# Tuning a nanobody against a DUF1836 protein

The target was a DUF1836 domain-containing protein from Bacillota, or possibly a single domain of it. The binder was a 113-residue nanobody, numbered here sequentially rather than by an antibody scheme.

Target sequence: MTSLFRMKELENLKKIVIPKWEEIPNRGLYKVELIKFVRGNLSPLFINDENFITSSMINNYVKQGHIKEPVNKKYYRDSIAQLLAIVIFKQAIQIDEISKGIAIELRSFTIRDIYDNFVEVFLDAKNKVLRRFGHKITIDFEVSDHHDKVLYYLAISLFTKLYTTAIIKNR

Starting nanobody: EVQLVESGGGVVQPGGSLRLSCVASRITLDGNTMAWYRQTPGNQRDWLATITGNDSTIYADSVKGRFTVSRDNAKNTVYLQMNSLRPEDTALYYCRDRPNLYWGQGTLVTVSS

Folding the sequences together gives this model.
Amino acid sequence: MTSLFRMKELENLKKIVIPKWEEIPNRGLYKVELIKFVRGNLSPLFINDENFITSSMINNYVKQGHIKEPVNKKYYRDSIAQLLAIVIFKQAIQIDEISKGIAIELRSFTIRDIYDNFVEVFLDAKNKVLRRFGHKITIDFEVSDHHDKVLYYLAISLFTKLYTTAIIKNR
Amino acid sequence: EVQLVESGGGVVQPGGSLRLSCVASRITLDGNTMAWYRQTPGNQRDWLATITGNDSTIYADSVKGRFTVSRDNAKNTVYLQMNSLRPEDTALYYCRDRPNLYWGQGTLVTVSS
Repeated sequence: MTSLFRMKELENLKKIVIPKWEEIPNRGLYKVELIKFVRGNLSPLFINDENFITSSMINNYVKQGHIKEPVNKKYYRDSIAQLLAIVIFKQAIQIDEISKGIAIELRSFTIRDIYDNFVEVFLDAKNKVLRRFGHKITIDFEVSDHHDKVLYYLAISLFTKLYTTAIIKNR
Repeated sequence: EVQLVESGGGVVQPGGSLRLSCVASRITLDGNTMAWYRQTPGNQRDWLATITGNDSTIYADSVKGRFTVSRDNAKNTVYLQMNSLRPEDTALYYCRDRPNLYWGQGTLVTVSS
């Protein structure tokens, strides 16, 4: 039996977008604006969790070196992109592992390319996991290298978890 | 299957205006984030504007103040109003359904004397 509430949450999840690099503001956001930006973009991923991002969390990520320090109390595109990725994937793996993965990719790619690739893989994985299935469930994707394979496994694991949460948690 | 069809392109003089339409079939655009891009020969597609599911809008610096994106959910259509057109705005214009990763086929805009 499907409830209207569970259907709405799944529909919201299916419609999620993550801002591409050029859609992230680079005028500098004060922390209150940053929290609003993150909540406005990521709330479909956090069913019944209004406080998935807080000032204290941002402070800790800066202190621990996971995102760049603000400049004159403002957060710029690089930091915003890092924060979006951390908030999304900390649901599936440790924050230290997310930061290590980013650092490894930066040896060969720009932060813009890493970020936009993450956004595309994330949305593709969403569409592959959340489409309608009959009795047989298959998820097919093609990758050009090992780094894309790891990112797909991470995104698929997240969306299978979120599907389960959307169906079960709001009984 | 799912199609996004852009229309409204054409030839216009510098300083002129055009309104592009993007009509979807077999999906509803209501609540979807939609974006406009353009492409010149030999280059990648450049992002121009985004309209979110709740009608918030974001523009690239190159078009801010000249272009306006809007939505009419009753017609399952997204629009790009382009004012104060310049020769460098000459391009093939595409809309994109952001959550589902669909592209339209494009509509040509030519700005010339």

The site combined two parts of the target. One ran from Lys14 to Glu23, with helical ends and a loop containing Val17, Ile18 and Lys20. The other was a helical stretch from Val119 to Arg131. Every complex described here was modeled, and every binding outcome is a prediction rather than a measurement.

Each step mutated the incumbent, meaning the best design so far, which was initially the starting nanobody.

## Step 1: R98Y+P99E+N100D+L101F

All four mutations fell in the binder's CDR3. Arg98 lay against the target's Val17, hydrogen-bonded to the Ile18 backbone and formed a salt bridge with Glu23. Pro99 rested on Lys15 and Val17, with backbone hydrogen bonds to Lys126 and Asn127. Asn100 grazed Asn127, and Leu101 covered Leu123 and Asp124.

The variant was predicted to engage the target far less strongly than the incumbent did, and it could not be placed reliably. Removing a positive charge and adding acids probably suited this partly acidic site poorly, though no single mutation could be blamed.

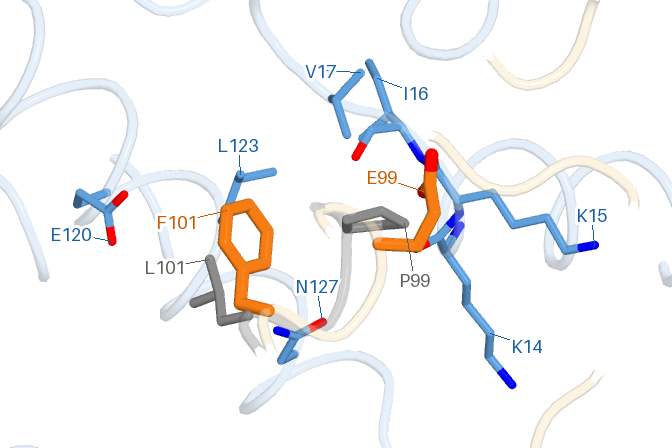
L101F and P99E laid onto the earlier pose near the target's Lys15, Val17 and Leu123, with old side chains gray, new ones orange and target residues blue. Only one of the repeated predictions is pictured each time, with dashes for its possible hydrogen bonds; the discussion ignores those that don't recur across predictions.

## Step 2: D30E+T50N

In CDR1, Asp30 made a backbone hydrogen bond to the target's Lys15. In CDR2, Thr50 pressed against Glu23 and hydrogen-bonded to it.

After D30E+T50N, the modeled binder held on far more loosely than the incumbent, with no dependable pose. Asparagine can also donate a hydrogen bond, but its different reach and shape may have spoiled the fit to Glu23.

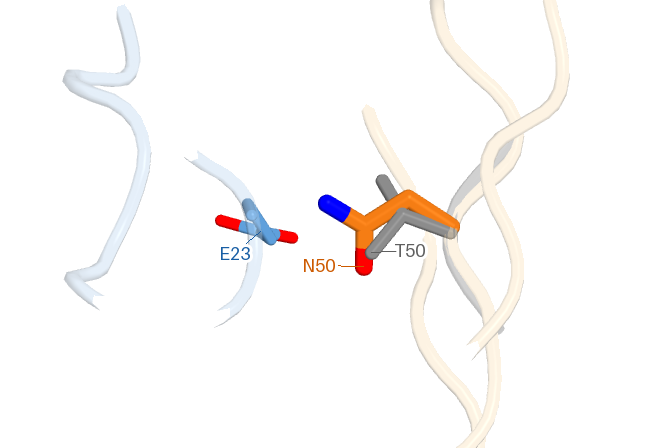
T50N laid onto the earlier pose beside the target's Glu23.

## Step 3: D30L+R96K+N100R+L101F

This step changed Asp30, beside the target's Lys15, and three CDR3 residues: Arg96, salt-bridged to Glu120; Asn100, brushing Asn127; and Leu101, on Leu123 and Asp124.

The set was expected to lower affinity sharply, and its binding geometry was uncertain. Lysine keeps arginine's charge but has less reach, while phenylalanine may have crowded the space that leucine filled.

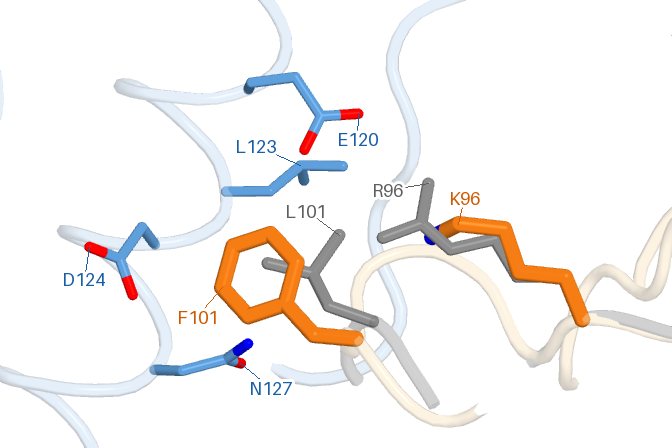
L101F and R96K laid onto the earlier pose near the target's Glu120, Leu123 and Asp124.

## Step 4: D30R+G31D+T52Y+P99V

The binder's Asp30 bonded through its backbone to the target's Lys15, which Gly31 only skimmed. Thr52 in CDR2 had no consistent partner, and Pro99 sat on Lys15 and Val17.

The predicted effect on binding was strongly favorable, and all four mutations passed into the new incumbent. Arg30 kept the backbone bond, Asp31 grazed Lys15, and Tyr52 just reached Val17 and Glu23. Val99 retained the Lys15 contact and the backbone bonds to Lys126 and Asn127, but left Val17.

Elsewhere in the binder, Asn32 gained a hydrogen bond to Lys15 and Ile58 settled against Glu23, while Arg96 came close to the like-charged Lys20. The loops may have reseated together, so the credit belonged to the group.

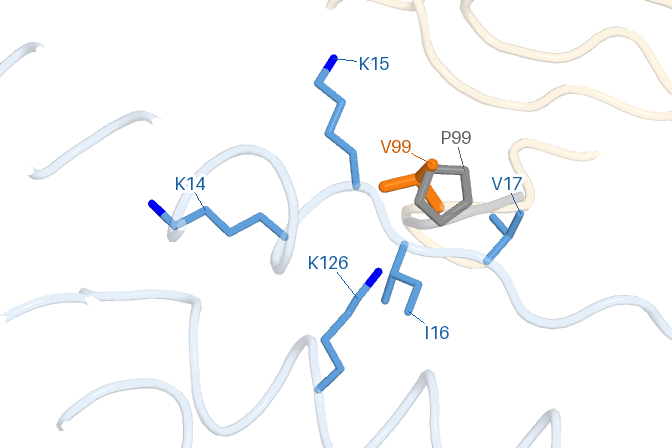
P99V beside the target's Lys15, Val17 and Lys126.

## Step 5: N32L+R98K

The binder's Asn32 hydrogen-bonded to the target's Lys15, and Arg98 linked the Ile18 backbone with Glu23.

For this variant, the computed strength of binding shrank greatly, and no trustworthy pose emerged. Leucine's side chain cannot hydrogen-bond, and lysine lacks the broad guanidinium group that probably let arginine serve both partners at once.

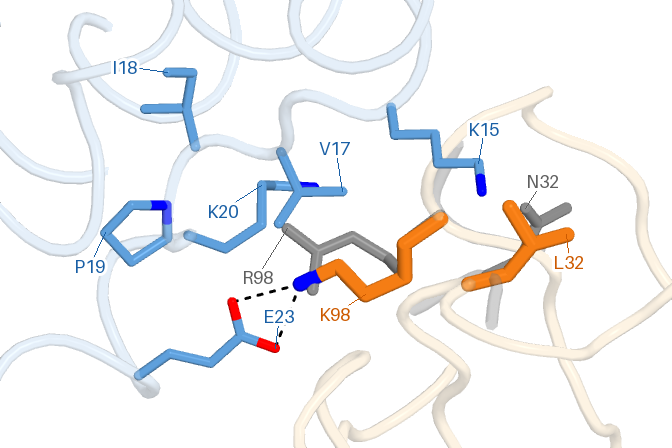
R98K and N32L near the target's Lys15, Ile18 and Glu23.

## Step 6: R98L+Y102H

Arg98 again held the target's Ile18 backbone and Glu23, whereas Tyr102 in CDR3 had no lasting contact.

The variant was predicted to engage the target much less strongly than the incumbent, without a well-defined pose. Leucine could replace neither of arginine's polar interactions, making R98L the likelier cause.

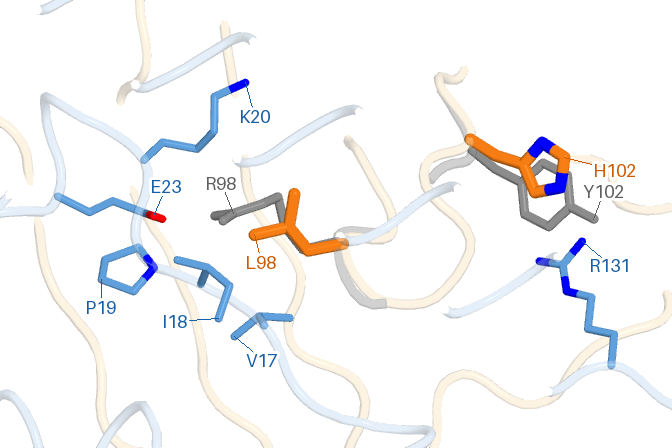
R98L and Y102H laid onto the earlier pose near the target's Ile18, Glu23 and Arg131.

## Step 7: T28S+V99P

Thr28 in CDR1 stood clear of the target. The binder's Val99 lay against Lys15, its backbone bonded to Lys126 and Asn127.

After these mutations, the modeled grip was far looser than the incumbent's. The contacts did not explain this: Ser28 remained unengaged, and Pro99 kept valine's partners and added Val17. Proline's ring may have constrained CDR3 unfavorably, although T28S could have contributed.

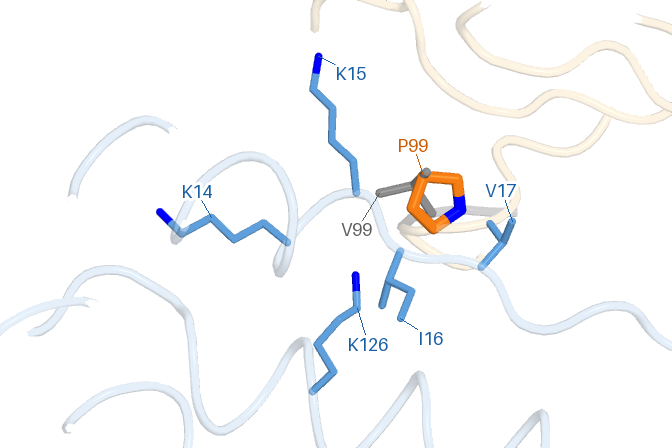
V99P beside the target's Lys15, Val17 and Lys126.

## Step 8: N32L+T33G

These CDR1 neighbors had different jobs, Asn32 hydrogen-bonding to the target's Lys15 and Thr33 resting on Val17.

N32L+T33G was expected to lower affinity greatly, and the variant had no reliable placement. Glycine would leave Val17 less covered and make the loop more flexible, which may have compounded the change at position 32.

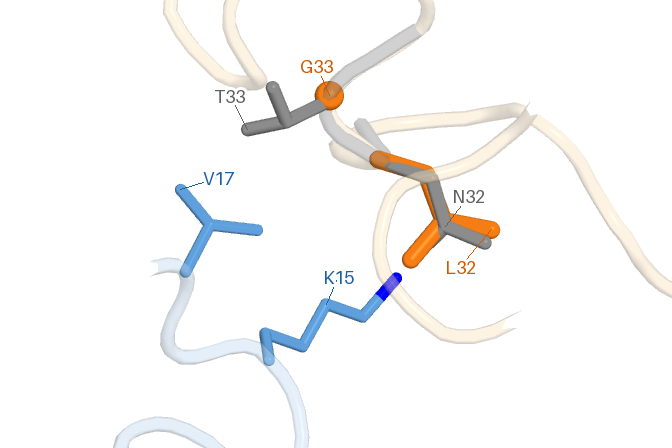
N32L and T33G laid onto the earlier pose near the target's Lys15 and Val17.

## Step 9: N32Y+L101I

The binder's Asn32 was bonded to the target's Lys15, and Leu101 nestled against Leu123 and Asp124.

The predicted effect was severely detrimental, leaving the pose unresolved. Tyrosine may have been too bulky for position 32, or isoleucine, which branches closer to the backbone than leucine, may have fitted the target helix poorly.

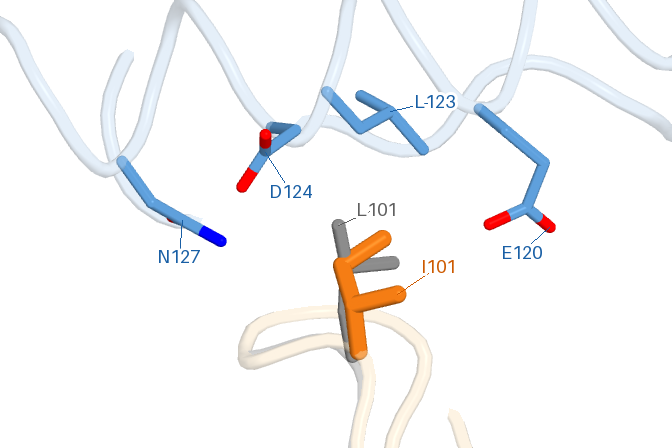
L101I laid onto the earlier pose near the target's Leu123 and Asp124.

## Step 10: N32I+S56I

This pair replaced Asn32, with its hydrogen bond to the target's Lys15, and Ser56, a CDR2 residue without a regular partner.

The computed strength of binding grew, and both mutations were carried into the new incumbent. Ile32 only brushed Lys15, and Ile56 made no stable contact. Arg30 lost its backbone bond to Lys15, but the binder's Asp31 now formed a salt bridge with that lysine, a plausible source of the gain. In this model, Tyr52 also lay against Val17, and Asn100 hydrogen-bonded to Arg131.

The Asn32 bond was therefore dispensable in this setting. Its loss alone was an unconvincing explanation for steps 5, 8 and 9, where side-chain shape or the accompanying mutations may have mattered more.

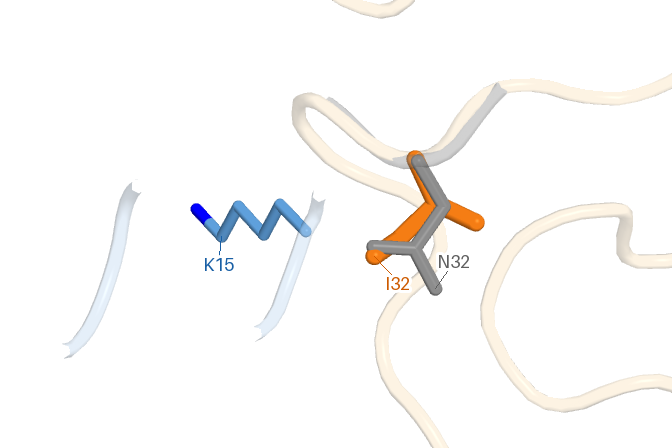
N32I beside the target's Lys15.

## Step 11: D31A+Y52H+V99P+L101K

The binder's Asp31 was salt-bridged to the target's Lys15, which Val99 also touched. Tyr52 covered Val17, and Leu101 covered Leu123 and Asp124.

The variant was predicted to engage the target far less strongly than the incumbent, and could not be positioned with confidence. Alanine removed the charge facing Lys15, while histidine and lysine put more polar groups against hydrophobic side chains. Any of these, or the proline, might have hurt.

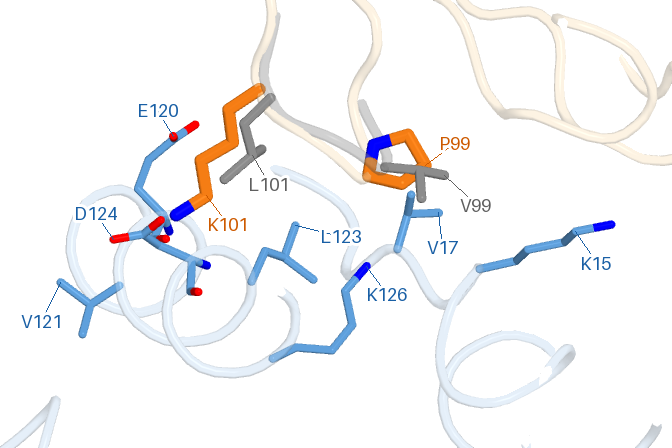
L101K and V99P laid onto the earlier pose near the target's Lys15, Leu123 and Asp124.

## Step 12: I32N+G53S+V99P+N100D

Ile32 skimmed the target's Lys15, and Gly53 in CDR2 had no persistent contact. Val99 spanned Lys15, Lys126 and Asn127, and Asn100 was bonded to Arg131.

After these mutations, the modeled binder held on much more loosely than the incumbent, with no credible pose. Aspartate might seem a natural partner for Arg131, but any benefit was either absent or masked by the other changes, including the return to proline.

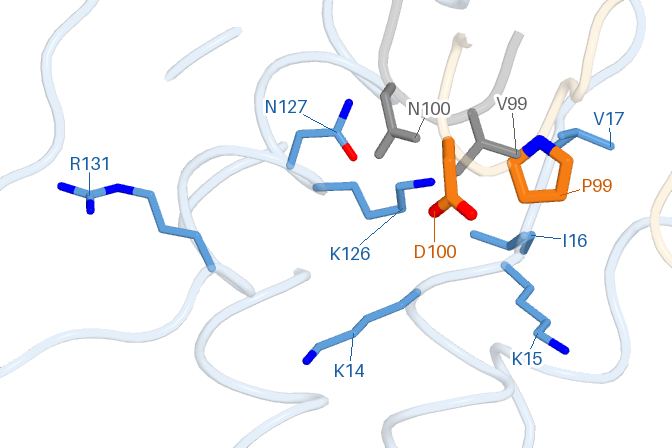
V99P and N100D near the target's Lys15, Lys126, Asn127 and Arg131.

## Step 13: R96K+R98I+N100K+Y102H

In CDR3, Arg96 paired with the target's Glu120 near Lys20, and Arg98 held Ile18 and Glu23. Asn100 hydrogen-bonded to Arg131, which Tyr102 lightly touched.

The combination was expected to lower affinity steeply, and the complex was poorly defined. Isoleucine could not supply Arg98's polar bonds, and Lys100 probably brought a positive charge close to Arg131.

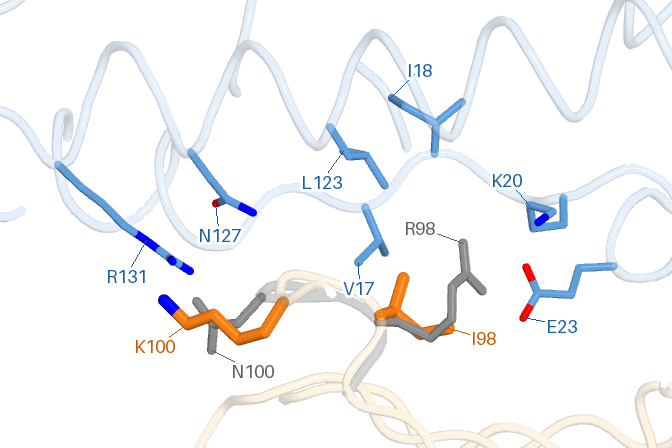
R98I and N100K laid onto the earlier pose near the target's Ile18, Glu23 and Arg131.

## Step 14: R30D+D31G+I56R+N100H

The binder's Arg30 grazed the target's Lys15, while Asp31 formed the salt bridge to it. Ile56 was unengaged, and Asn100 was bonded to Arg131.

The predicted effect was strongly detrimental. Asp30 and Gly31 only brushed Lys15, Arg56 found no partner, and His100 merely skimmed Asn127. Moving the acid back by one position did not preserve the salt bridge, and losing it along with the Arg131 bond likely accounted for much of the decline.

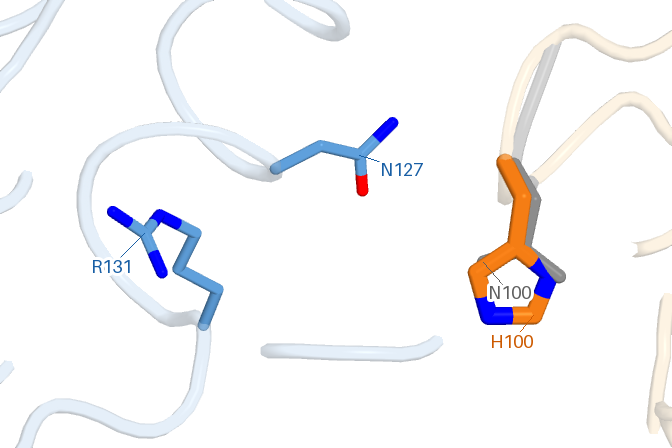
N100H near the target's Asn127 and Arg131.

## Step 15: Y52T+I56S+V99P+N100D

In CDR2, Tyr52 rested on the target's Val17 and Ile56 touched nothing consistently. In CDR3, Val99 sat against Lys15 and Asn100 reached Arg131.

For this variant, the computed strength of binding fell a long way, and the pose was unreliable. Threonine was probably too short to cover Val17. Once again, a return to Pro99 accompanied a large loss, though it was never tested alone.

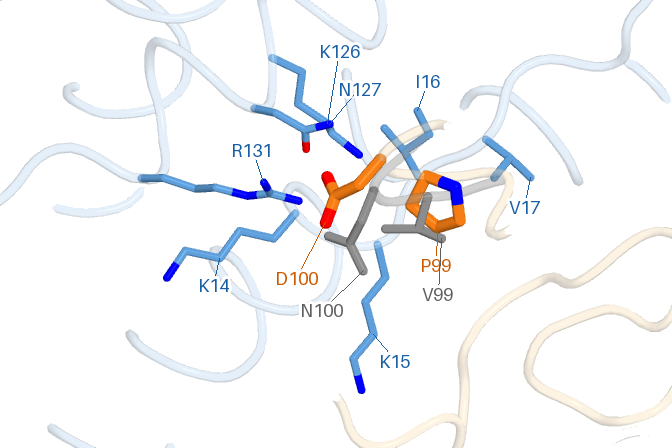
V99P and N100D laid onto the earlier pose near the target's Lys15, Val17 and Arg131.

## Step 16: I58V+N100Y

Ile58 in CDR2 leaned on the target's Glu23, and Asn100 hydrogen-bonded to Arg131.

The variant was predicted to engage the target less strongly than the incumbent, a clear but more moderate loss. The shorter Val58 no longer held contact with Glu23, and Tyr100 lay against Arg131 without the hydrogen bond. The binder's Asp31 also lost its salt bridge to Lys15, suggesting that the disturbance spread across the interface.

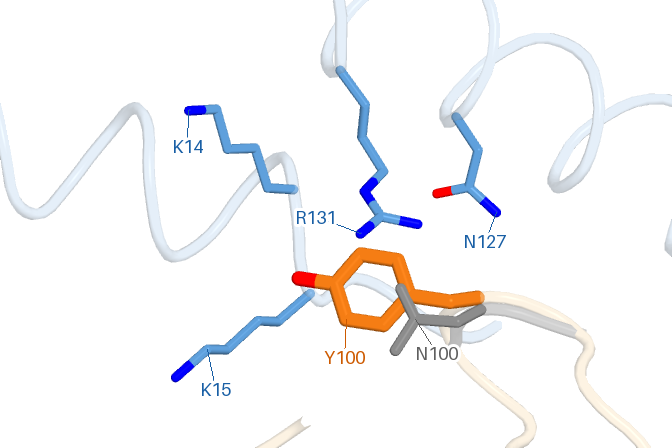
N100Y near the target's Asn127 and Arg131.

## What this target wants from a binder

The best design was the incumbent from step 10, carrying D30R+G31D+N32I+T52Y+S56I+P99V. It had a confidently modeled interface and was predicted to bind far better than the starting nanobody.

Final nanobody: EVQLVESGGGVVQPGGSLRLSCVASRITLRDITMAWYRQTPGNQRDWLATIYGNDITIYADSVKGRFTVSRDNAKNTVYLQMNSLRPEDTALYYCRDRVNLYWGQGTLVTVSS

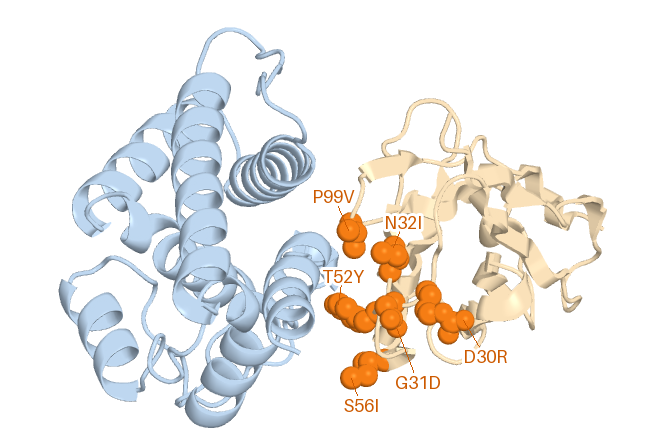
The whole final complex, with the target pale blue, the binder pale orange and side chains that differ from the start as orange spheres.

Because mutations always came in groups, preferences at individual positions remained inferences. The predictions favored precisely placed polar groups on the binder: Arg98 for the target's Glu23 and Ile18 backbone, Arg96 for Glu120, Asp31 for Lys15, Thr50 for Glu23 and Asn100 for Arg131.

Around these, they favored close packing: Thr33 and Tyr52 on the target's Val17, Ile58 on Glu23, framework Trp47 on Glu22 and Glu23, and Leu101 on Leu123 and Asp124. At position 99 they favored valine, resting on Lys15 with its backbone bonded to Lys126 and Asn127. Arg30, Ile32 and Ile56 belonged to the best design but had little direct contact.

The predictions argued against replacing Arg98, restoring Pro99, removing the acid at position 31 or shrinking the side chains that cover Val17 and Glu23. Even conservative swaps, such as arginine to lysine or leucine to isoleucine, appeared only in variants predicted to bind more weakly, suggesting that this site needs the right shape and reach as well as the right charge.